Student: How does a minibinder grip a site where a few hydrophobic side chains lie among lysines and arginines that are comfortable in water? The target is glutathione peroxidase from Acidovorax, or possibly one domain of it.

Target sequence: MTDHTAPAPDARPALPDHLSVDPRSPHHAPAVFEHDIGIRLNGKERFDVQEYCVSEGWVKVPAGKTVDRKGQPLMIKLKGTVEAFYR

Starting binder: LSIEAEGYRLRIRQVNPSDEDPNWLYVTVDVERDGRVSFYHALLDVRTRRILSLFKEMPDGDYDEQLQAPLTPEQRRVYRAILALLRRFLQ

Predicted starting complex, target first:
Amino acid sequence: MTDHTAPAPDARPALPDHLSVDPRSPHHAPAVFEHDIGIRLNGKERFDVQEYCVSEGWVKVPAGKTVDRKGQPLMIKLKGTVEAFYR
Amino acid sequence: LSIEAEGYRLRIRQVNPSDEDPNWLYVTVDVERDGRVSFYHALLDVRTRRILSLFKEMPDGDYDEQLQAPLTPEQRRVYRAILALLRRFLQ
């Protein structure tokens, strides 16, 4: 006999595996950005993350004021254990 | 600044301060061999004269970290060439 008592639904949507702050990205999910999201990489919180993927284990952050060859902010992909959470 | 090292021609393209530490610089480097150019981004510690992180532009345009895995012999040669360039830049 299984216990069918479920907790009340969380009003906040589940954080996706892959998420981007860029509204033009297919990985943009506007509903999650109504909440305060934290990202840790290898157990240390970062505040400059523009995109993450938990299953693939990376975050993308800008490299200061450095630009790529198209004049856009240069994004570096940092690999590691990624944790996304709501505050 | 341009040099030749380890069979590569190397050029610094950008140097920008890092917001994380006053001793750190973000440096982009072109690395050319046999008419092919690869694009790198380094985080350079000017106090220790060491490369803290090195990233290579991949075909999809992302810059992937190069120093987290055992390096192939070719990767080691490129690393030494970039280090030589950056240390000359700091002279």

Tutor: It must repay the cost of displacing that water. Everything said here about structures and binding comes from computed predictions, not measurements. We compare each mutant with the parent, the best design so far, and residues are the binder's unless assigned to the target.

Student: E65, on strand 6, only grazes target K77 and K79. Does E65->R bind more tightly than the parent?

Tutor: No, predicted binding is far weaker, and no reliable pose emerges. Arginine probably repels those lysines.

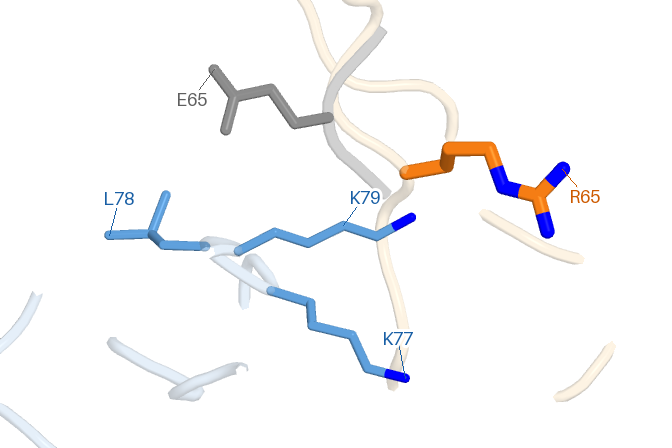
E65->R near target K77, L78 and K79, with the old side chain gray, the new orange and target residues blue. Dashes in these pictures mark polar contacts in a single prediction; the discussion ignores those that don't recur across predictions.

Student: Does E65->D, a shorter acid beside those lysines, improve or worsen binding?

Tutor: It worsens predicted binding. D65 forms a salt bridge with target K79, and the pose shifts, bringing F55 against target K77. The shift may cost more than the bridge returns.

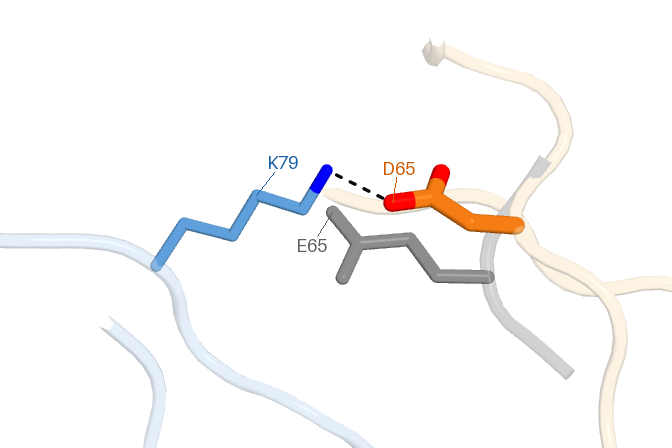
E65->D beside target K79.

Student: Y26 rests on target A63 and G64, and F39 on target R69. Is Y26->F + F39->I a stronger binder?

Tutor: No, it is predicted to be far weaker, with no dependable pose. Losing either the hydroxyl at 26 or the ring at 39 could be responsible.

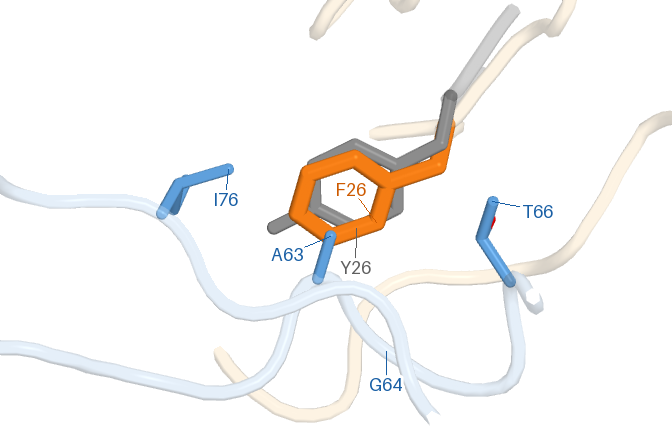
Y26->F with target A63, G64, T66 and I76.

Student: Loop residue E20 pairs with target R46 near target D48, while T28 brushes target T66 and L74. Does E20->L + T28->R bind less or more avidly?

Tutor: Far less avidly, by prediction, and its placement is uncertain. Removing a salt bridge and adding positive charge could both hurt on this basic surface.

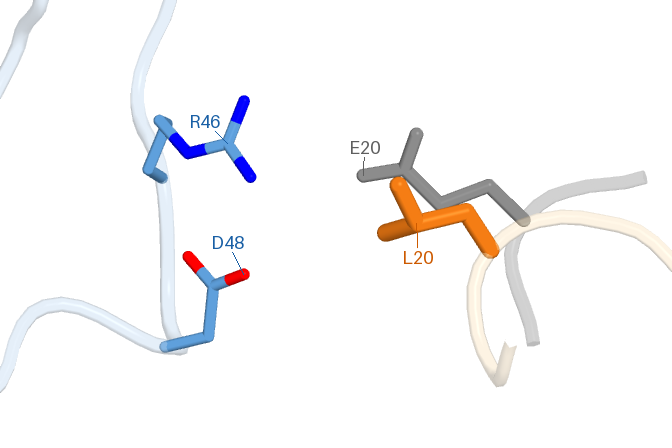
E20->L near target R46 and D48.

Student: E57, on strand 5, forms a salt bridge with target R69, and E65 skims the target's lysines. Does E57->Q + E65->D bind more tightly?

Tutor: No, computed binding is far weaker, without a trustworthy pose. E65->D alone does less harm, suggesting that neutralizing E57 adds to the damage.

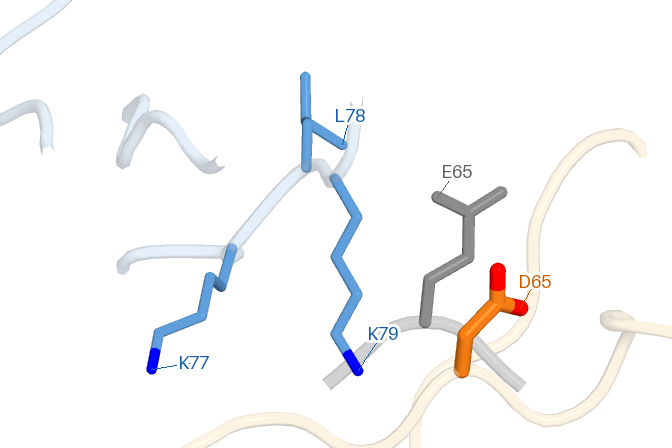
E65->D near target K77, L78 and K79.

Student: F39 and E57 both contact target R69. Does F39->V + E57->G improve or worsen binding?

Tutor: It greatly worsens modelled binding, leaving no convincing pose. That arginine presumably loses both a packing surface and a countercharge, though their shares cannot be separated.

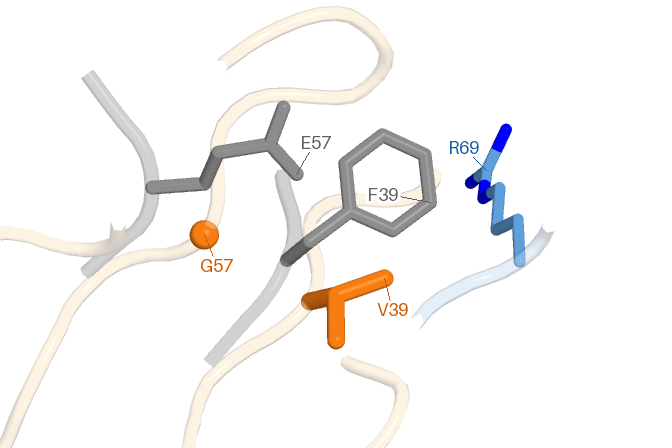
F39->V + E57->G around target R69.

Student: Y26, on strand 3, lies against target A63 and G64. Is Y26->E stronger than the parent?

Tutor: Yes, it is predicted to be stronger and becomes the parent. E26 still touches target A63, Y63 gains a backbone hydrogen bond to target M75, and H41 leaves target I76. An acid may suit this target loop, which carries K65 and R69.

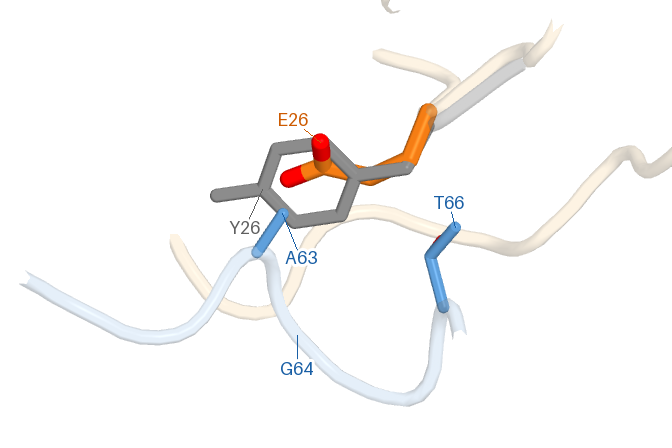
Y26->E with target A63, G64 and T66.

Student: D62, on strand 6, now touches target K60 and pairs with its charge. Does D62->T bind less or more avidly?

Tutor: More avidly, the prediction says, so it is carried forward. T62 keeps the packing without the salt bridge, and E20 loses its bridge to target R46. These contacts do not explain the gain.

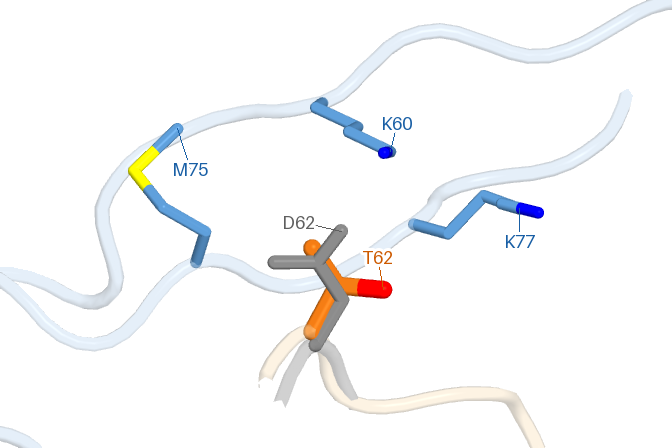
D62->T with target K60, M75 and K77.

Student: Does E57->W, replacing the acid paired with target R69, bind more tightly?

Tutor: No, binding is expected to be far weaker, and the pose is unresolved. Tryptophan cannot supply the countercharge and may be too bulky.

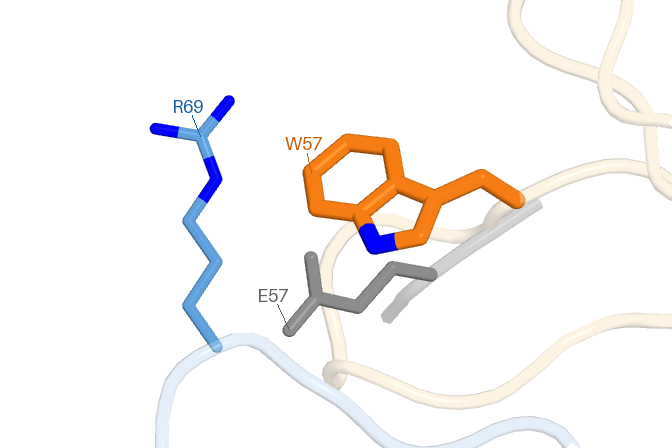
E57->W beside target R69.

Student: R13, on strand 2, has no lasting target contact. Does R13->F improve or worsen binding?

Tutor: Neither; it looks neutral in the prediction, so the parent stays. F13 lies against target R69, which trades its bridge with E57 for one with D30 and sits near the like charge of R11. Gains and losses may cancel.

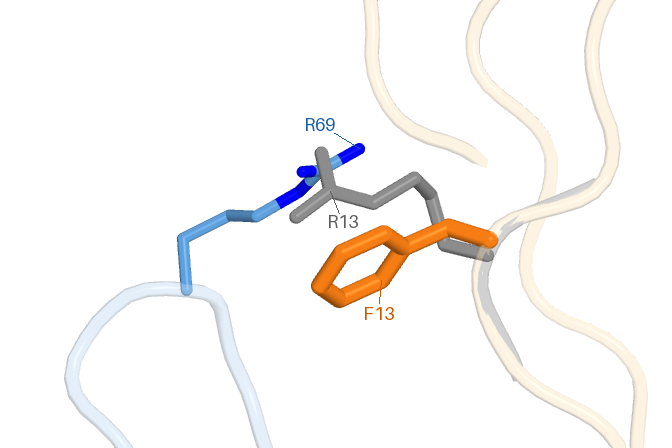
R13->F beside target R69.

Student: Y63, on strand 6, covers target L74 and I76 and makes backbone hydrogen bonds with target M75 and K77. Is Y63->G stronger?

Tutor: No, far weaker by prediction, with no credible pose. Glycine removes the hydrophobic cover, and its flexibility probably loosens the pairing between binder and target strands.

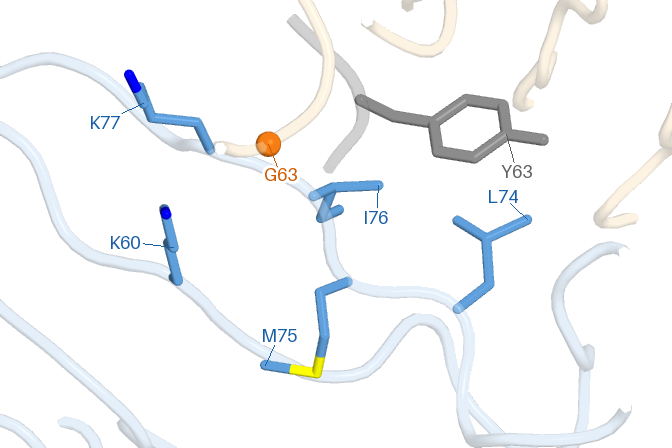
Y63->G with target K60, L74, M75, I76 and K77.

Student: H41, on strand 4, touches target A63, T66 and L74, while D64 scarcely reaches target K77. Does H41->L + D64->E bind less or more avidly?

Tutor: More avidly, as modelled, making this mutant the parent. L41 meets target L74, and E64 lies along target K77 and forms a salt bridge with it. A better hydrophobic match, the acid's longer reach, or both may help.

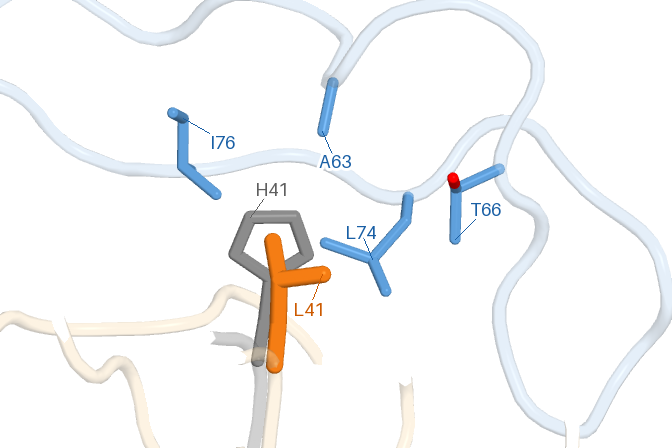
H41->L with target A63, T66, L74 and I76.

Student: T62 rests on target K60. Does the reversal T62->D bind more tightly in this parent?

Tutor: No, predicted binding is weaker. D62 regains its bridge to target K60, but D60 loses its own. The two acids may compete for one lysine, which could also account for the earlier preference for threonine.

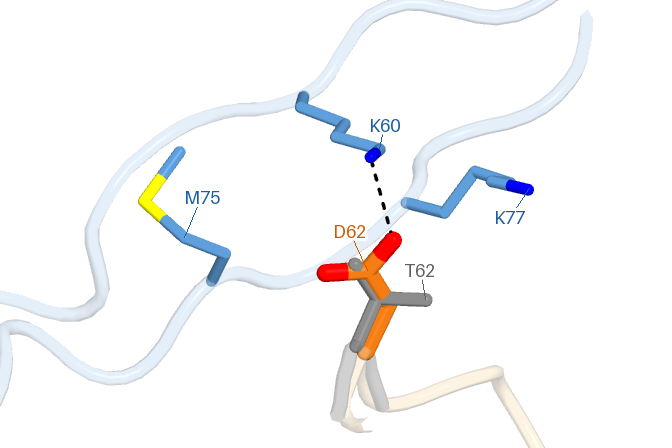
T62->D with target K60, M75 and K77.

Student: Q14, on strand 2, hydrogen bonds to the backbone of target V67, and F39 leans on target R69. Does Q14->W + F39->Q improve or worsen binding?

Tutor: It sharply worsens computed binding. Neither new residue holds a contact, and F55 leaves target L78. New contacts from D19, E26 and L41 to target K65 or T66 apparently cannot compensate, and either substitution could be to blame.

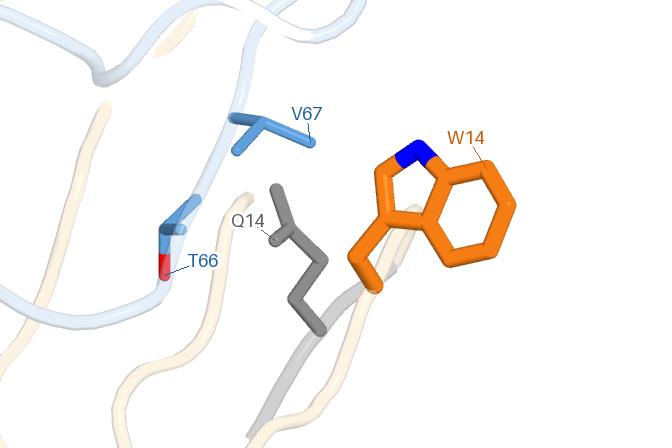
Q14->W near target T66 and V67.

Student: E57 still pairs with target R69. Is E57->Q alone a stronger binder?

Tutor: No, it is predicted to be weaker. Q57 makes no stable contact, F39 leaves target R69, and L41 leaves target L74. Glutamine is about the size of glutamate, so the charge seems to matter.

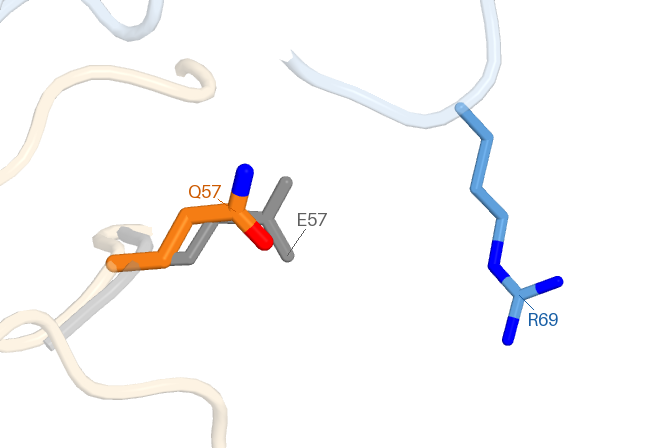
E57->Q beside target R69.

Student: At that same salt bridge, does E57->R bind less or more avidly?

Tutor: Far less avidly, in the model. R57 finds no steady partner, F39 loses target R69, and F55 loses target L78, although E26 gains hydrogen bonds to the target backbone. Repulsion between the arginines is a likely cause.

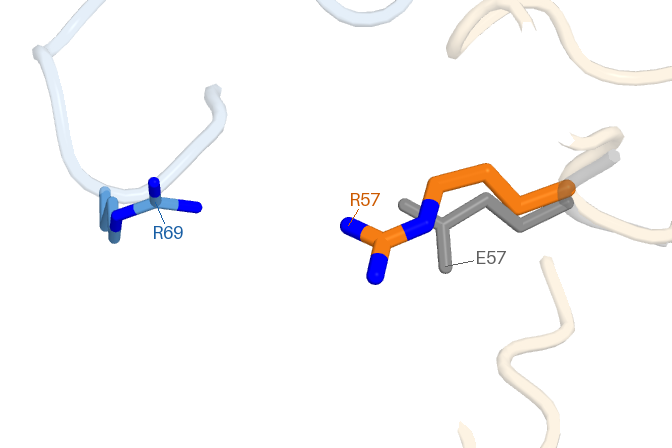
E57->R beside target R69.

Student: F39, on strand 4, sits against target R69. Does F39->Y bind more tightly?

Tutor: No, predicted binding is essentially unchanged, and F39 stays. Tyrosine makes the same contact, suggesting that the ring does the work and the hydroxyl adds little.

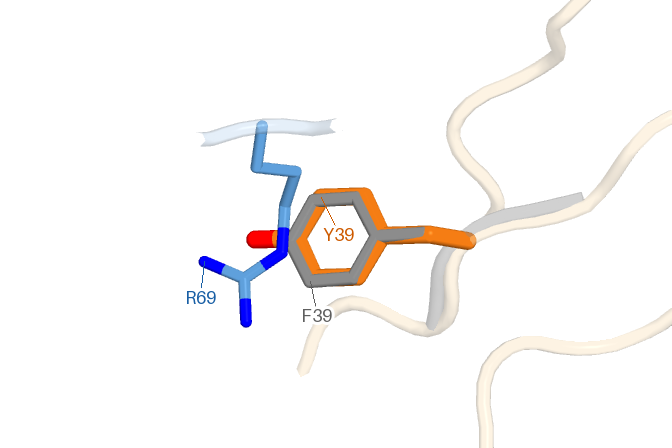
F39->Y beside target R69.

Student: Q14 bonds to the backbone of target V67. Does Q14->V improve or worsen binding?

Tutor: It worsens expected binding. V14 has no persistent contact, and its side chain cannot hydrogen bond, which probably explains the loss.

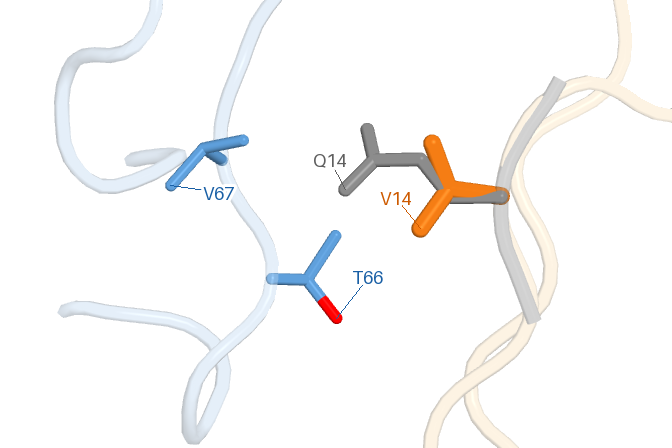
Q14->V near target T66 and V67.

Student: N16, also on strand 2, hydrogen bonds to target T66. Is N16->Q stronger?

Tutor: No, equivalent by prediction, so N16 stays. Q16 rests against target K65 and T66, and Q14 also meets target T66. Added packing may offset the lost hydrogen bond.

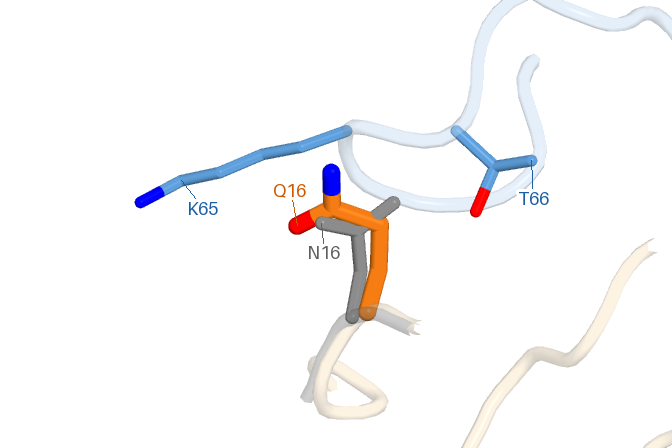
N16->Q with target K65 and T66.

Student: Which design is best overall?

Tutor: The one carrying Y26->E + H41->L + D62->T + D64->E, predicted to bind far better than the start, with a confidently modelled interface.

Final binder: LSIEAEGYRLRIRQVNPSDEDPNWLEVTVDVERDGRVSFYLALLDVRTRRILSLFKEMPDGTYEEQLQAPLTPEQRRVYRAILALLRRFLQ

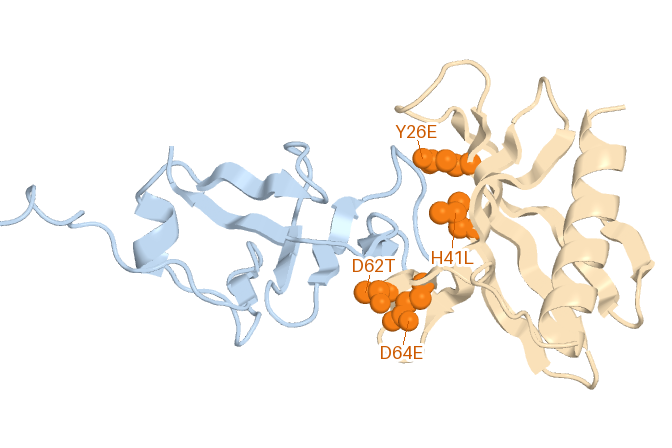
The final complex, with the target pale blue, the binder pale orange and side chains that differ from the start as orange spheres.

Student: What does this target want from a binder?

Tutor: The predictions favor a strand paired with target M75 and K77, with hydrophobic side chains at 41, 55 and 63 covering target L74, I76 and L78. Around that patch they favor acids: E57 for target R69, D60 for target K60 and E64 for target K77, with neutral threonine at 62. Along the target loop, they favor an aromatic ring at 39 against target R69, glutamine at 14 for the backbone of target V67, and an amide at 16 and glutamate at 26 for target T66.

They disfavor removing the charge at 57, arginine at 57 or 65, and glycine at 63. Nor does every new salt bridge help: aspartate at 62 or 65 makes one, yet weakens predicted binding.